The target is a bacterial PilZ domain-containing protein.

Target sequence: MAQIEYATSSYKTPFHHRILANMPVKVSWTDDETGKRISVTGTTENIGESSALVNLEVLPPVGSEVRLRVMEEDKAIIDVTTRVIRVERDPSKPLAALSVLQNLKKWKTTAMEAAERWVTRHWQLNYEEEWVN

Starting minibinder sequence: SHKGLSKKKKREVGKYVKKLRIEFSSFYLNFKDFVEELKKESSSENKKELIKAFMEVTEKFLRNVSEILRKILKVIN

Structure prediction before any mutation:
């Protein structure tokens, strides 16, 4: 039922601006059956203005609310509540698509800026070297 | 310098080139998603909506790239 609720109409598409960045994350939620907190580390595949696609070894239930912390230099630079929109159960690369529910303005500025910093630090820009010539 | 761009200007151009990479990477992800969603969709009406949505993404991408290129041109003169 939750997946049907979050599988919105054709008015909602995945076509939005995203940054390819592999940033460490911590994702946590409460197991509805046991009441215990589950906490998993992983990495982003991309970060969007209200979203993150994350690689997690343990996937949360579709439709559930999970806490997402994006890490930079071992510190949580942003900590938000998200909803699991879908999961991809590829054994080699399990993925969860997360939609940010609160603090969208802070997410947009903080997470996107951090992703841009990640790109700067981890991508070679041959054009800079050519311009030095 | 009289021969080429100053070190400061080269760094500024480099910042814009990084922004271009981000734009192209984002567009590539949307293109990939578009192709996959179009393959899955059997409804003619939903295919039309996907195409219209992707047209808007494409237009924004081109505007963003053009703006970044104009900024690079201003740095270079």
């Amino acid at each position: 039922m939750a997946q049907i609720e979050y599988a919105t109409s054709s008015y909602k598409t995945p076509f939005h601006h995203r940054i390819l960045a592999n940033m460490p994350v911590k994702v946590s939620w409460t197991d509805d059956e046991t009441g215990k907190r589950i906490s998993v580390t992983g990495t982003t595949e991309n970060i969007g203005e209200s979203s993150a696609l994350v690689n997690l070894e343990v996937l949360p239930p579709v439709g559930s609310e999970v806490r997402l912390r994006v890490m930079e230099e071992d510190k949580a630079i942003i900590d938000v509540t998200t909803r699991v929109i879908r999961v991809e159960r590829d054994p080699s690369k399990p993925l969860a698509a997360l939609s940010v529910l609160q603090n969208l303005k802070k997410w947009k500025t903080t997470a996107m800026e951090a992703a841009e910093r990640w790109v700067t630090r981890h991508w070679q820009l041959n054009y800079e070297e050519e311009w030095v010539n | 310098s009289h021969k080429g761009l100053s070190k400061k200007k080269k760094r500024e151009v480099g910042k814009y080139v990084k922004k271009l990479r981000i734009e192209f990477s984002s567009f590539y992800l949307n293109f990939k998603d578009f192709v996959e969603e179009l393959k899955k969709e059997s409804s003619s009406e939903n295919k039309k909506e996907l195409i219209k949505a992707f047209m808007e993404v494409t237009e924004k991408f081109l505007r963003n790239v053009s703006e970044i290129l104009r900024k690079i041109l201003k740095v270079i003169n």

All structures and changes in binding described here are computed predictions, and none has been checked by experiment.

## Step 1: E23→D and L50→A

Would E23→D with L50→A make the binder better?

Probably not; predicted binding looks unchanged. Position 23, in the binder's first helix, only grazes target H17 with either acid. In the second helix, alanine gives up most of leucine's contact with target F15, which therefore seems dispensable. The starting design remains the template, the best design so far, on which each step builds.

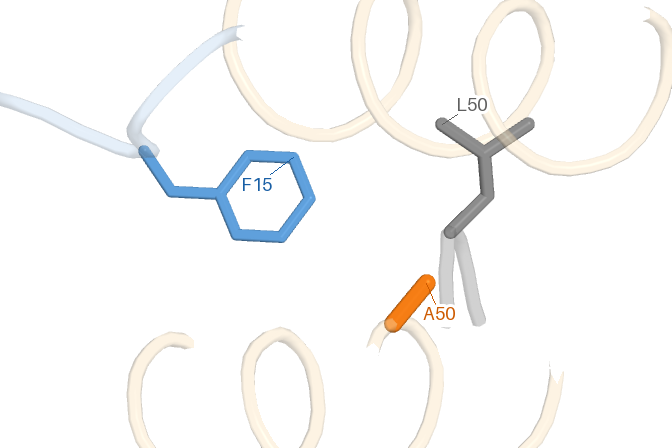
L50→A beside target F15, with the old side chain gray, the new one orange and the target blue. Here and below, any dashes link polar atoms that lie close in one sampled model; the description keeps to bonds found in a majority of the models.

## Step 2: L29→Q

How should the L29→Q variant rank against the template?

Below it in predicted binding, so leucine stays. From the first helix, L29 rests against target strand residues R18, L20 and N46. Polar glutamine may suit that spot less well than a hydrophobic side chain, but the variant cannot be placed reliably, so its contacts are unknown.

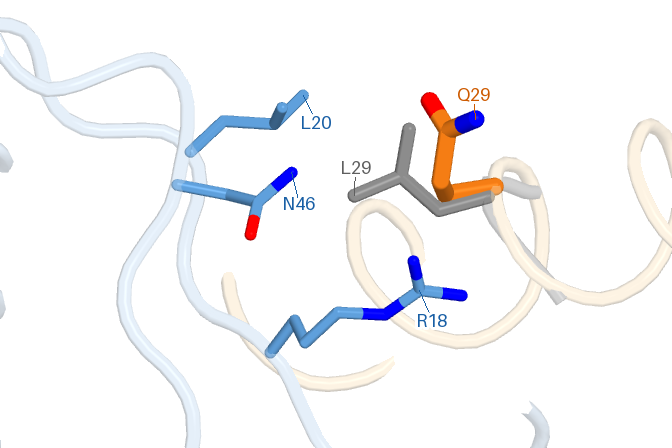
L29→Q near target R18, L20 and N46, with the variant laid onto the earlier design's pose.

## Step 3: R21→I

Should I worry that R21→I might wreck binding?

No, it is predicted to enhance it. Arginine in the first helix lies against target W123 and L125, while isoleucine keeps only W123. Binder S26 and D33 also stop leaning on target H17 and F15, respectively. A compact, uncharged side chain may suit the tryptophan ring well enough to outweigh those losses. I21 joins the template.

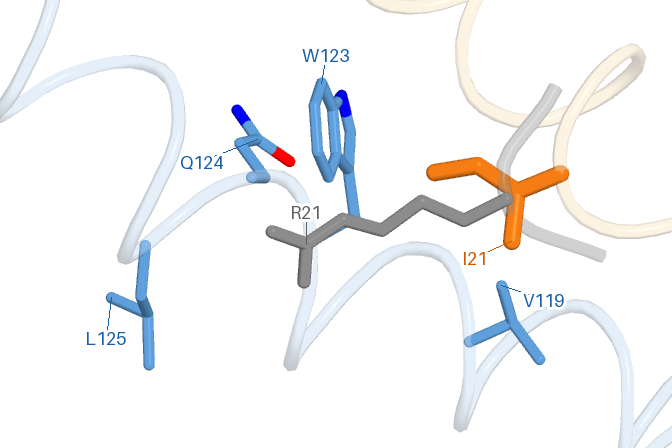
R21→I with target V119, W123, Q124 and L125.

## Step 4: L50→F

Does the L50→F variant bind less well than the template?

Yes, it is predicted to. In this template L50 only brushes target P14 and F15. Phenylalanine presses against P14, and binder S26 regains target H17, so the added contacts do not explain the decline. With alanine tolerated earlier, the ring may simply be too bulky beside this loop. Leucine stays.

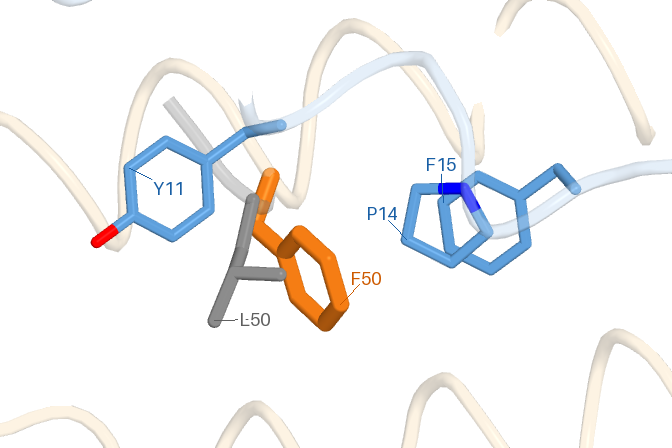
L50→F with target Y11, P14 and F15.

## Step 5: H2→W and N46→W

Are the binder substitutions H2→W and N46→W bad news?

No, good news: predicted binding rises. Neither original residue holds a lasting contact with the target. W2, in the binder's opening loop, now meets target W131, as do binder K10, V13 and V17. W46, in the second helix, lies across target loop residues Y11, K12 and T13. The broad rings plausibly extend the interface, though neither can be credited alone. Both are carried forward.

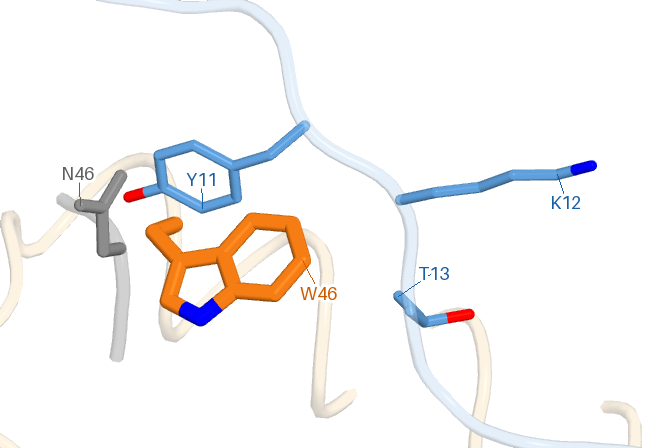
Binder N46→W with target Y11, K12 and T13.

## Step 6: K18→I

Would K18→I improve the binder?

Probably, yes; modelled binding is stronger. Both side chains reach from the first helix to target T120 and W123, but isoleucine may cover this helical surface without the cost of partly burying a charge. Binder K7 and K10 also gain hydrogen bonds to target N133 and the V132 backbone, respectively, and binder R11 meets target E128. The template takes I18.

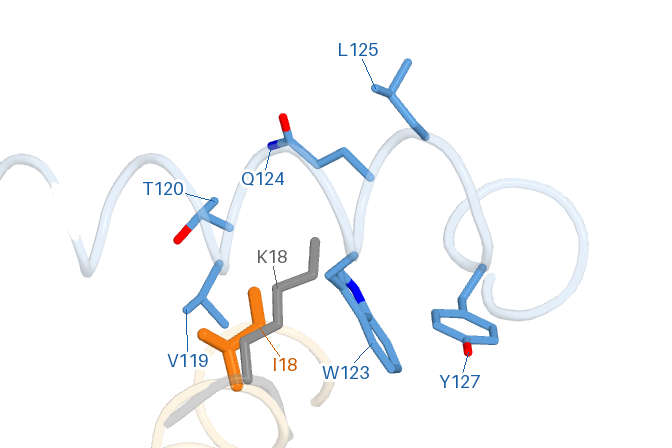
K18→I among target residues including V119, T120 and W123.

## Step 7: V17→L

Where does V17→L rank against the template?

Level with it in predicted binding. Valine and leucine both sit against target W123 and W131 from the first helix, so the longer side chain finds no new partner. The template keeps valine.

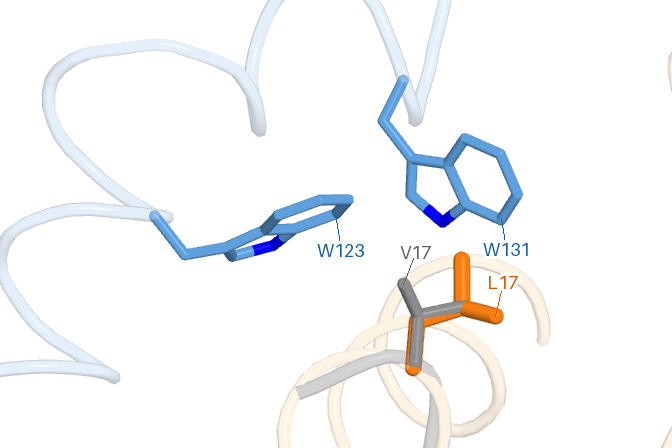
V17→L with target W123 and W131.

## Step 8: S25→G

Is there reason to fear that S25→G harms binding?

No, binding is expected to improve. Serine in the first helix contacts target L20, which glycine hardly reaches, while binder I22 gains contact with target I19 and E116. Glycine usually costs a helix some stability, but removing the side chain here may let the neighbouring surfaces settle together. G25 enters the template.

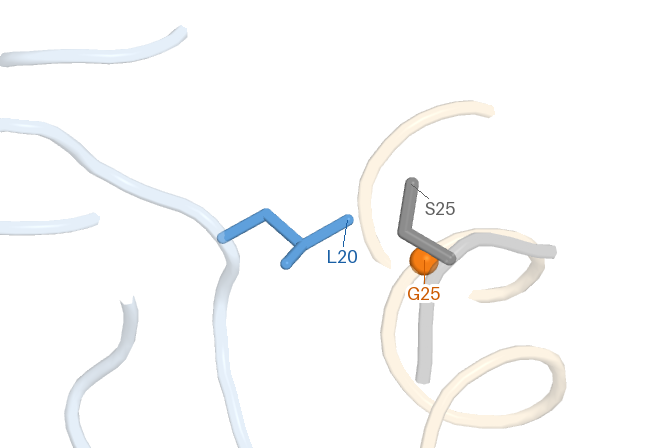
S25→G beside target L20.

## Step 9: K3→T and N30→D

Does the variant with K3→T and N30→D bind less well?

No, just as well, by prediction. Threonine in the opening loop loses lysine's faint contact with target N133. In the first helix, aspartate preserves asparagine's contact with target F15 and its hydrogen bond to the H16 backbone, and turns the hydrogen bond with target R18 into a salt bridge. The cost of stripping water from a charge may offset that pairing. Neither substitution is kept.

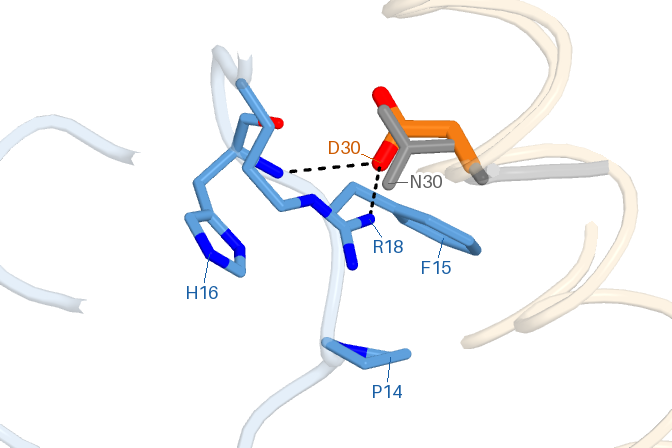
N30→D with target P14, F15, H16 and R18.

## Step 10: E49→D

Is E49→D bad news for binding?

No, the prediction is neutral. Either acid on the second helix only skims target T13, so shortening the side chain has little to disturb. The template is unchanged.

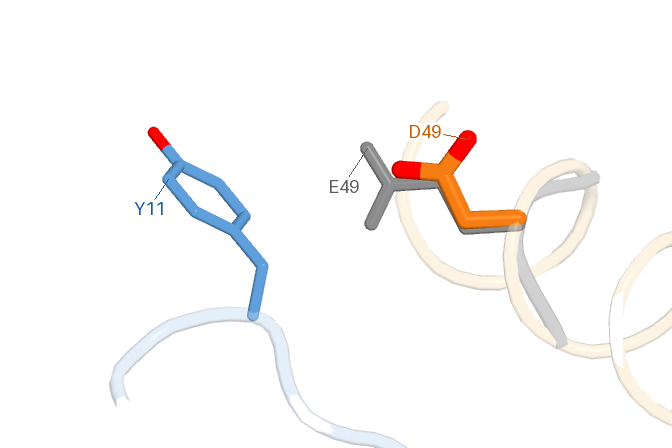
E49→D near target Y11.

## Step 11: L29→D

Would L29→D make a better binder?

Probably not; predicted binding looks worse. Aspartate still touches target R18 and L20, and replaces leucine's packing against target N46 with a hydrogen bond. Since glutamine also fares poorly, this site seems to prefer hydrophobic cover to a polar group, even an acid next to an arginine. L29 is retained.

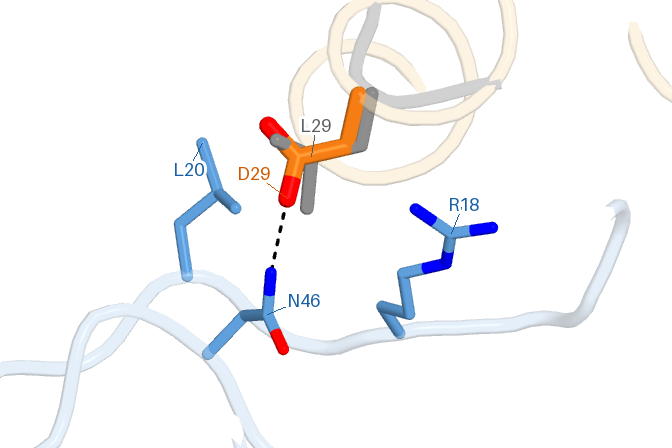
L29→D with target R18, L20 and N46.

## Step 12: I18→V and I22→V

How does I18→V with I22→V compare with the template?

About level in computed binding. V18 keeps target T120 and W123 and adds V119, which binder I21 now also touches. One helical turn along, V22 keeps target I19 and V119 but loses E116. The smaller branched side chains appear to cover this patch adequately, though the template keeps both isoleucines.

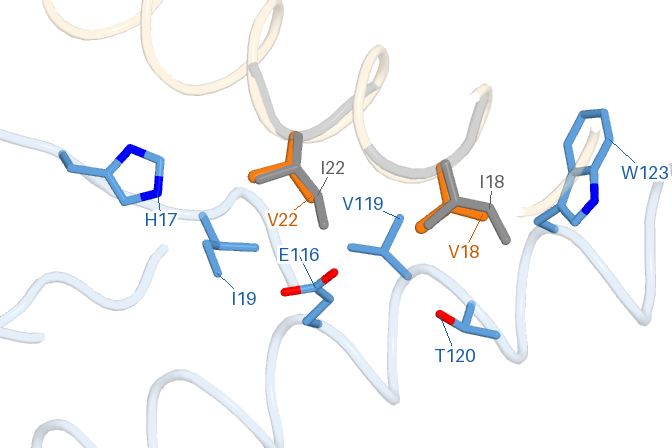
I18→V and I22→V with target residues including I19, E116, V119, T120 and W123.

## Step 13: I22→A

Should I be concerned about I22→A?

Yes, binding is predicted to worsen greatly. Isoleucine bridges I19 on a target strand and E116 and V119 on a target helix, whereas alanine holds none of them. Given that valine is tolerated, the position seems to need enough hydrophobic bulk to span the two. I22 stays.

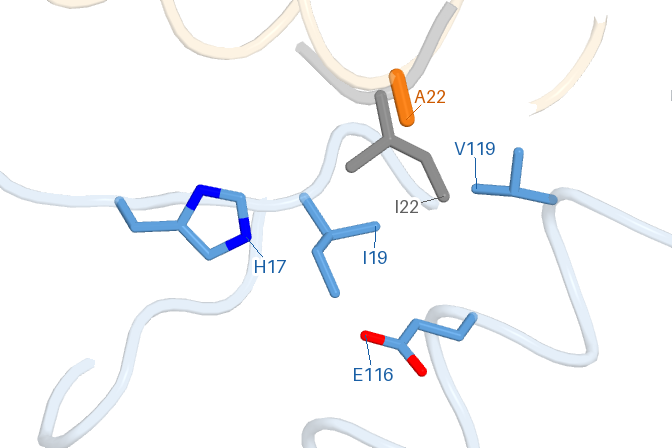
I22→A with target H17, I19, E116 and V119.

## Step 14: G25→I and A53→Y

Does the variant with G25→I and A53→Y bind less well than the template?

Yes, far less well in the prediction. Isoleucine presses on target L20, which glycine scarcely meets, and tyrosine in the second helix contacts target P14 and F15 where alanine meets T13 and F15. Some contacts appear elsewhere, including a salt bridge from binder K19 to target E116. However, binder W2 loses its hydrogen bond to the target W131 backbone, and binder V13 and V17 part from target W131 and W123, respectively. Added bulk may disturb a close fit, but the blame cannot be divided. Neither substitution is kept.

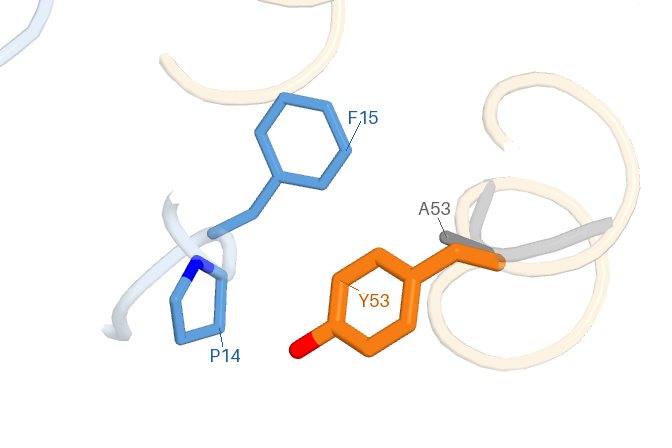
A53→Y near target P14 and F15, with the old binder laid onto the new pose.

## Step 15: F34→L

Does F34→L spell trouble for binding?

No, it is predicted to be neutral. Leucine in the first helix meets target F15 as phenylalanine does, suggesting that hydrophobic contact here needs no aromatic ring. The template retains F34.

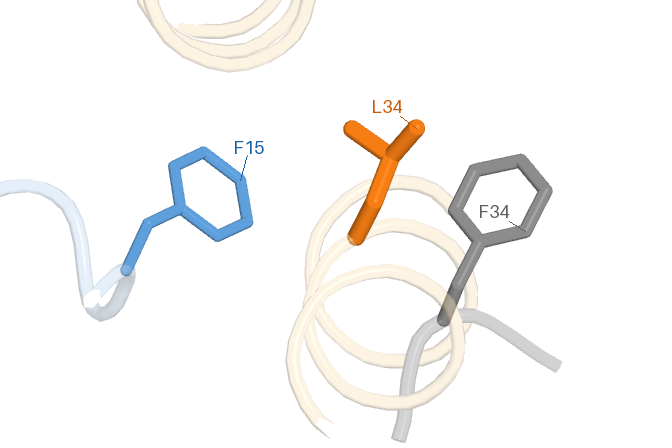
F34→L beside target F15.

## Step 16: E49→R

Would E49→R make the binder better?

Probably not; modelled binding is about the same. Arginine reaches target Y11, whereas glutamate only brushes target T13. With both shortening and charge reversal tolerated, this position seems peripheral. E49 stays.

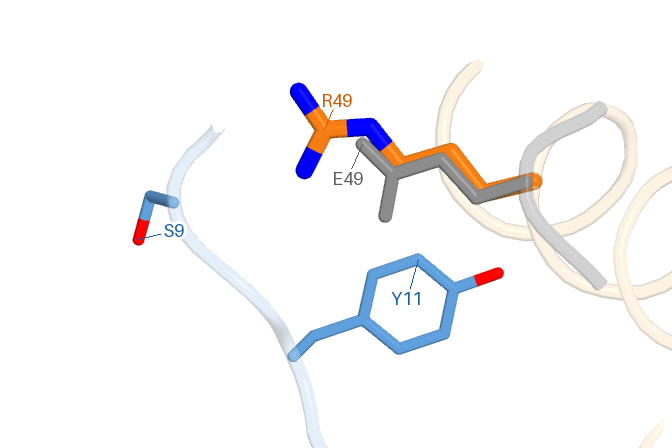
E49→R with target S9 and Y11.

## Step 17: V13→A

How should V13→A be ranked against the template?

Level with it, by prediction. Alanine in the first helix loses most of valine's contact with target W131. Binder W2, K10 and V17 also engage that tryptophan in the template, which may make the loss affordable. Valine is kept.

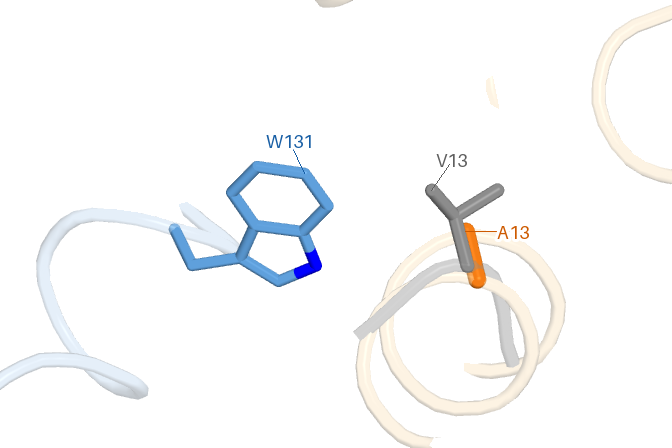
V13→A beside target W131.

## Step 18: K48→E

Need I worry that K48→E might spoil binding?

No, it is expected to leave binding alone. Neither lysine nor glutamate at this second-helix position stays in touch with the target, which probably explains why the charge matters so little. The template keeps K48.

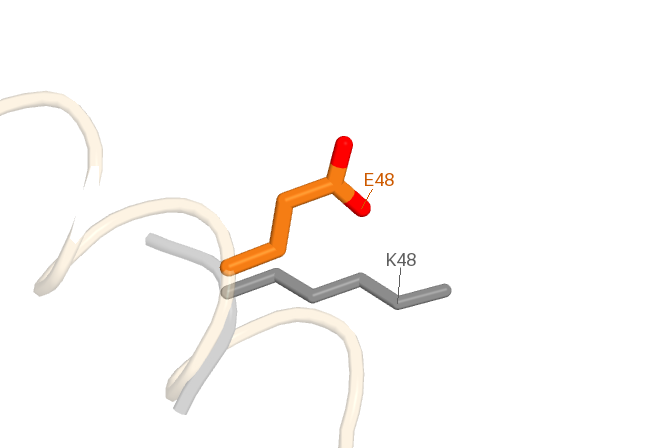
K48→E, with no target residue close enough to be drawn.

## Step 19: N30→W and F34→L

Is N30→W with F34→L bad news for binding?

Yes, predicted binding suffers badly. Tryptophan still touches target F15 but loses asparagine's hydrogen bonds to target R18 and the H16 backbone. The binder shifts, and position 34 loses target F15. Binder I22 and D33 also part from target V119 and P14, respectively, although new contacts form, such as binder E23 with target H17. Because F34→L alone is neutral, the bulky tryptophan is the likely cause, by itself or in combination. Neither substitution is adopted.

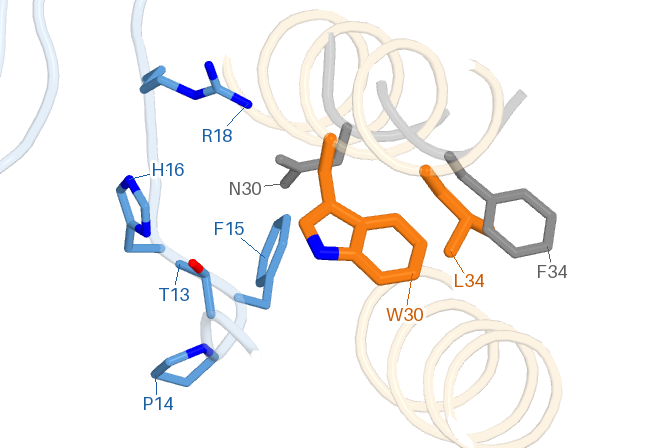
N30→W and F34→L with target T13, P14, F15, H16 and R18.

## The best design

Which variant ranks highest overall?

It is the template from step 8, carrying H2→W, K18→I, R21→I, S25→G and N46→W. It is predicted to bind far better than the starting design, and its interface is modelled with confidence.

Final sequence: SWKGLSKKKKREVGKYVIKLIIEFGSFYLNFKDFVEELKKESSSEWKKELIKAFMEVTEKFLRNVSEILRKILKVIN

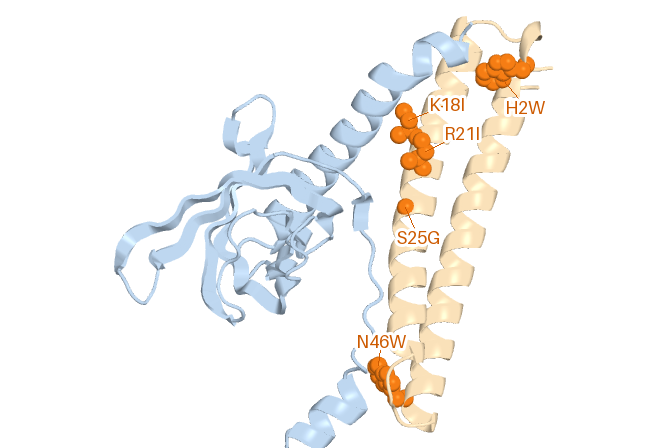
The whole final complex, with the target pale blue, the binder pale orange and the side chains that differ from the start as orange spheres.

## What the target wants

What do the predictions favor in a binder?

They favor a largely hydrophobic face on the first helix. Isoleucines at binder positions 18 and 21 suit the surface around target W123 better than long, positively charged residues. Position 22 needs a branched hydrophobic side chain to reach target I19 and V119, and position 29 favors leucine against target R18, L20 and N46. Between them, glycine is preferred to serine at 25.

Beside target F15, H16 and R18, the predictions favor a small hydrogen-bonding residue at binder position 30, either asparagine or aspartate, with hydrophobic residues at 34, 50, 53, 54 and 57 gathered around the F15 ring. Tryptophans at binder positions 2 and 46, tested only together, extend the interface to target W131 and the Y11 to T13 loop. Binder positions 13, 17, 34, 48 and 49 tolerate the single substitutions tried.

The predictions argue against polar residues at binder position 29, alanine at 22 and phenylalanine at 50. They also disfavor enlarging 25 and 53 together and, most likely, placing a bulky ring at 30, where a compact polar side chain holds the hydrogen bonds.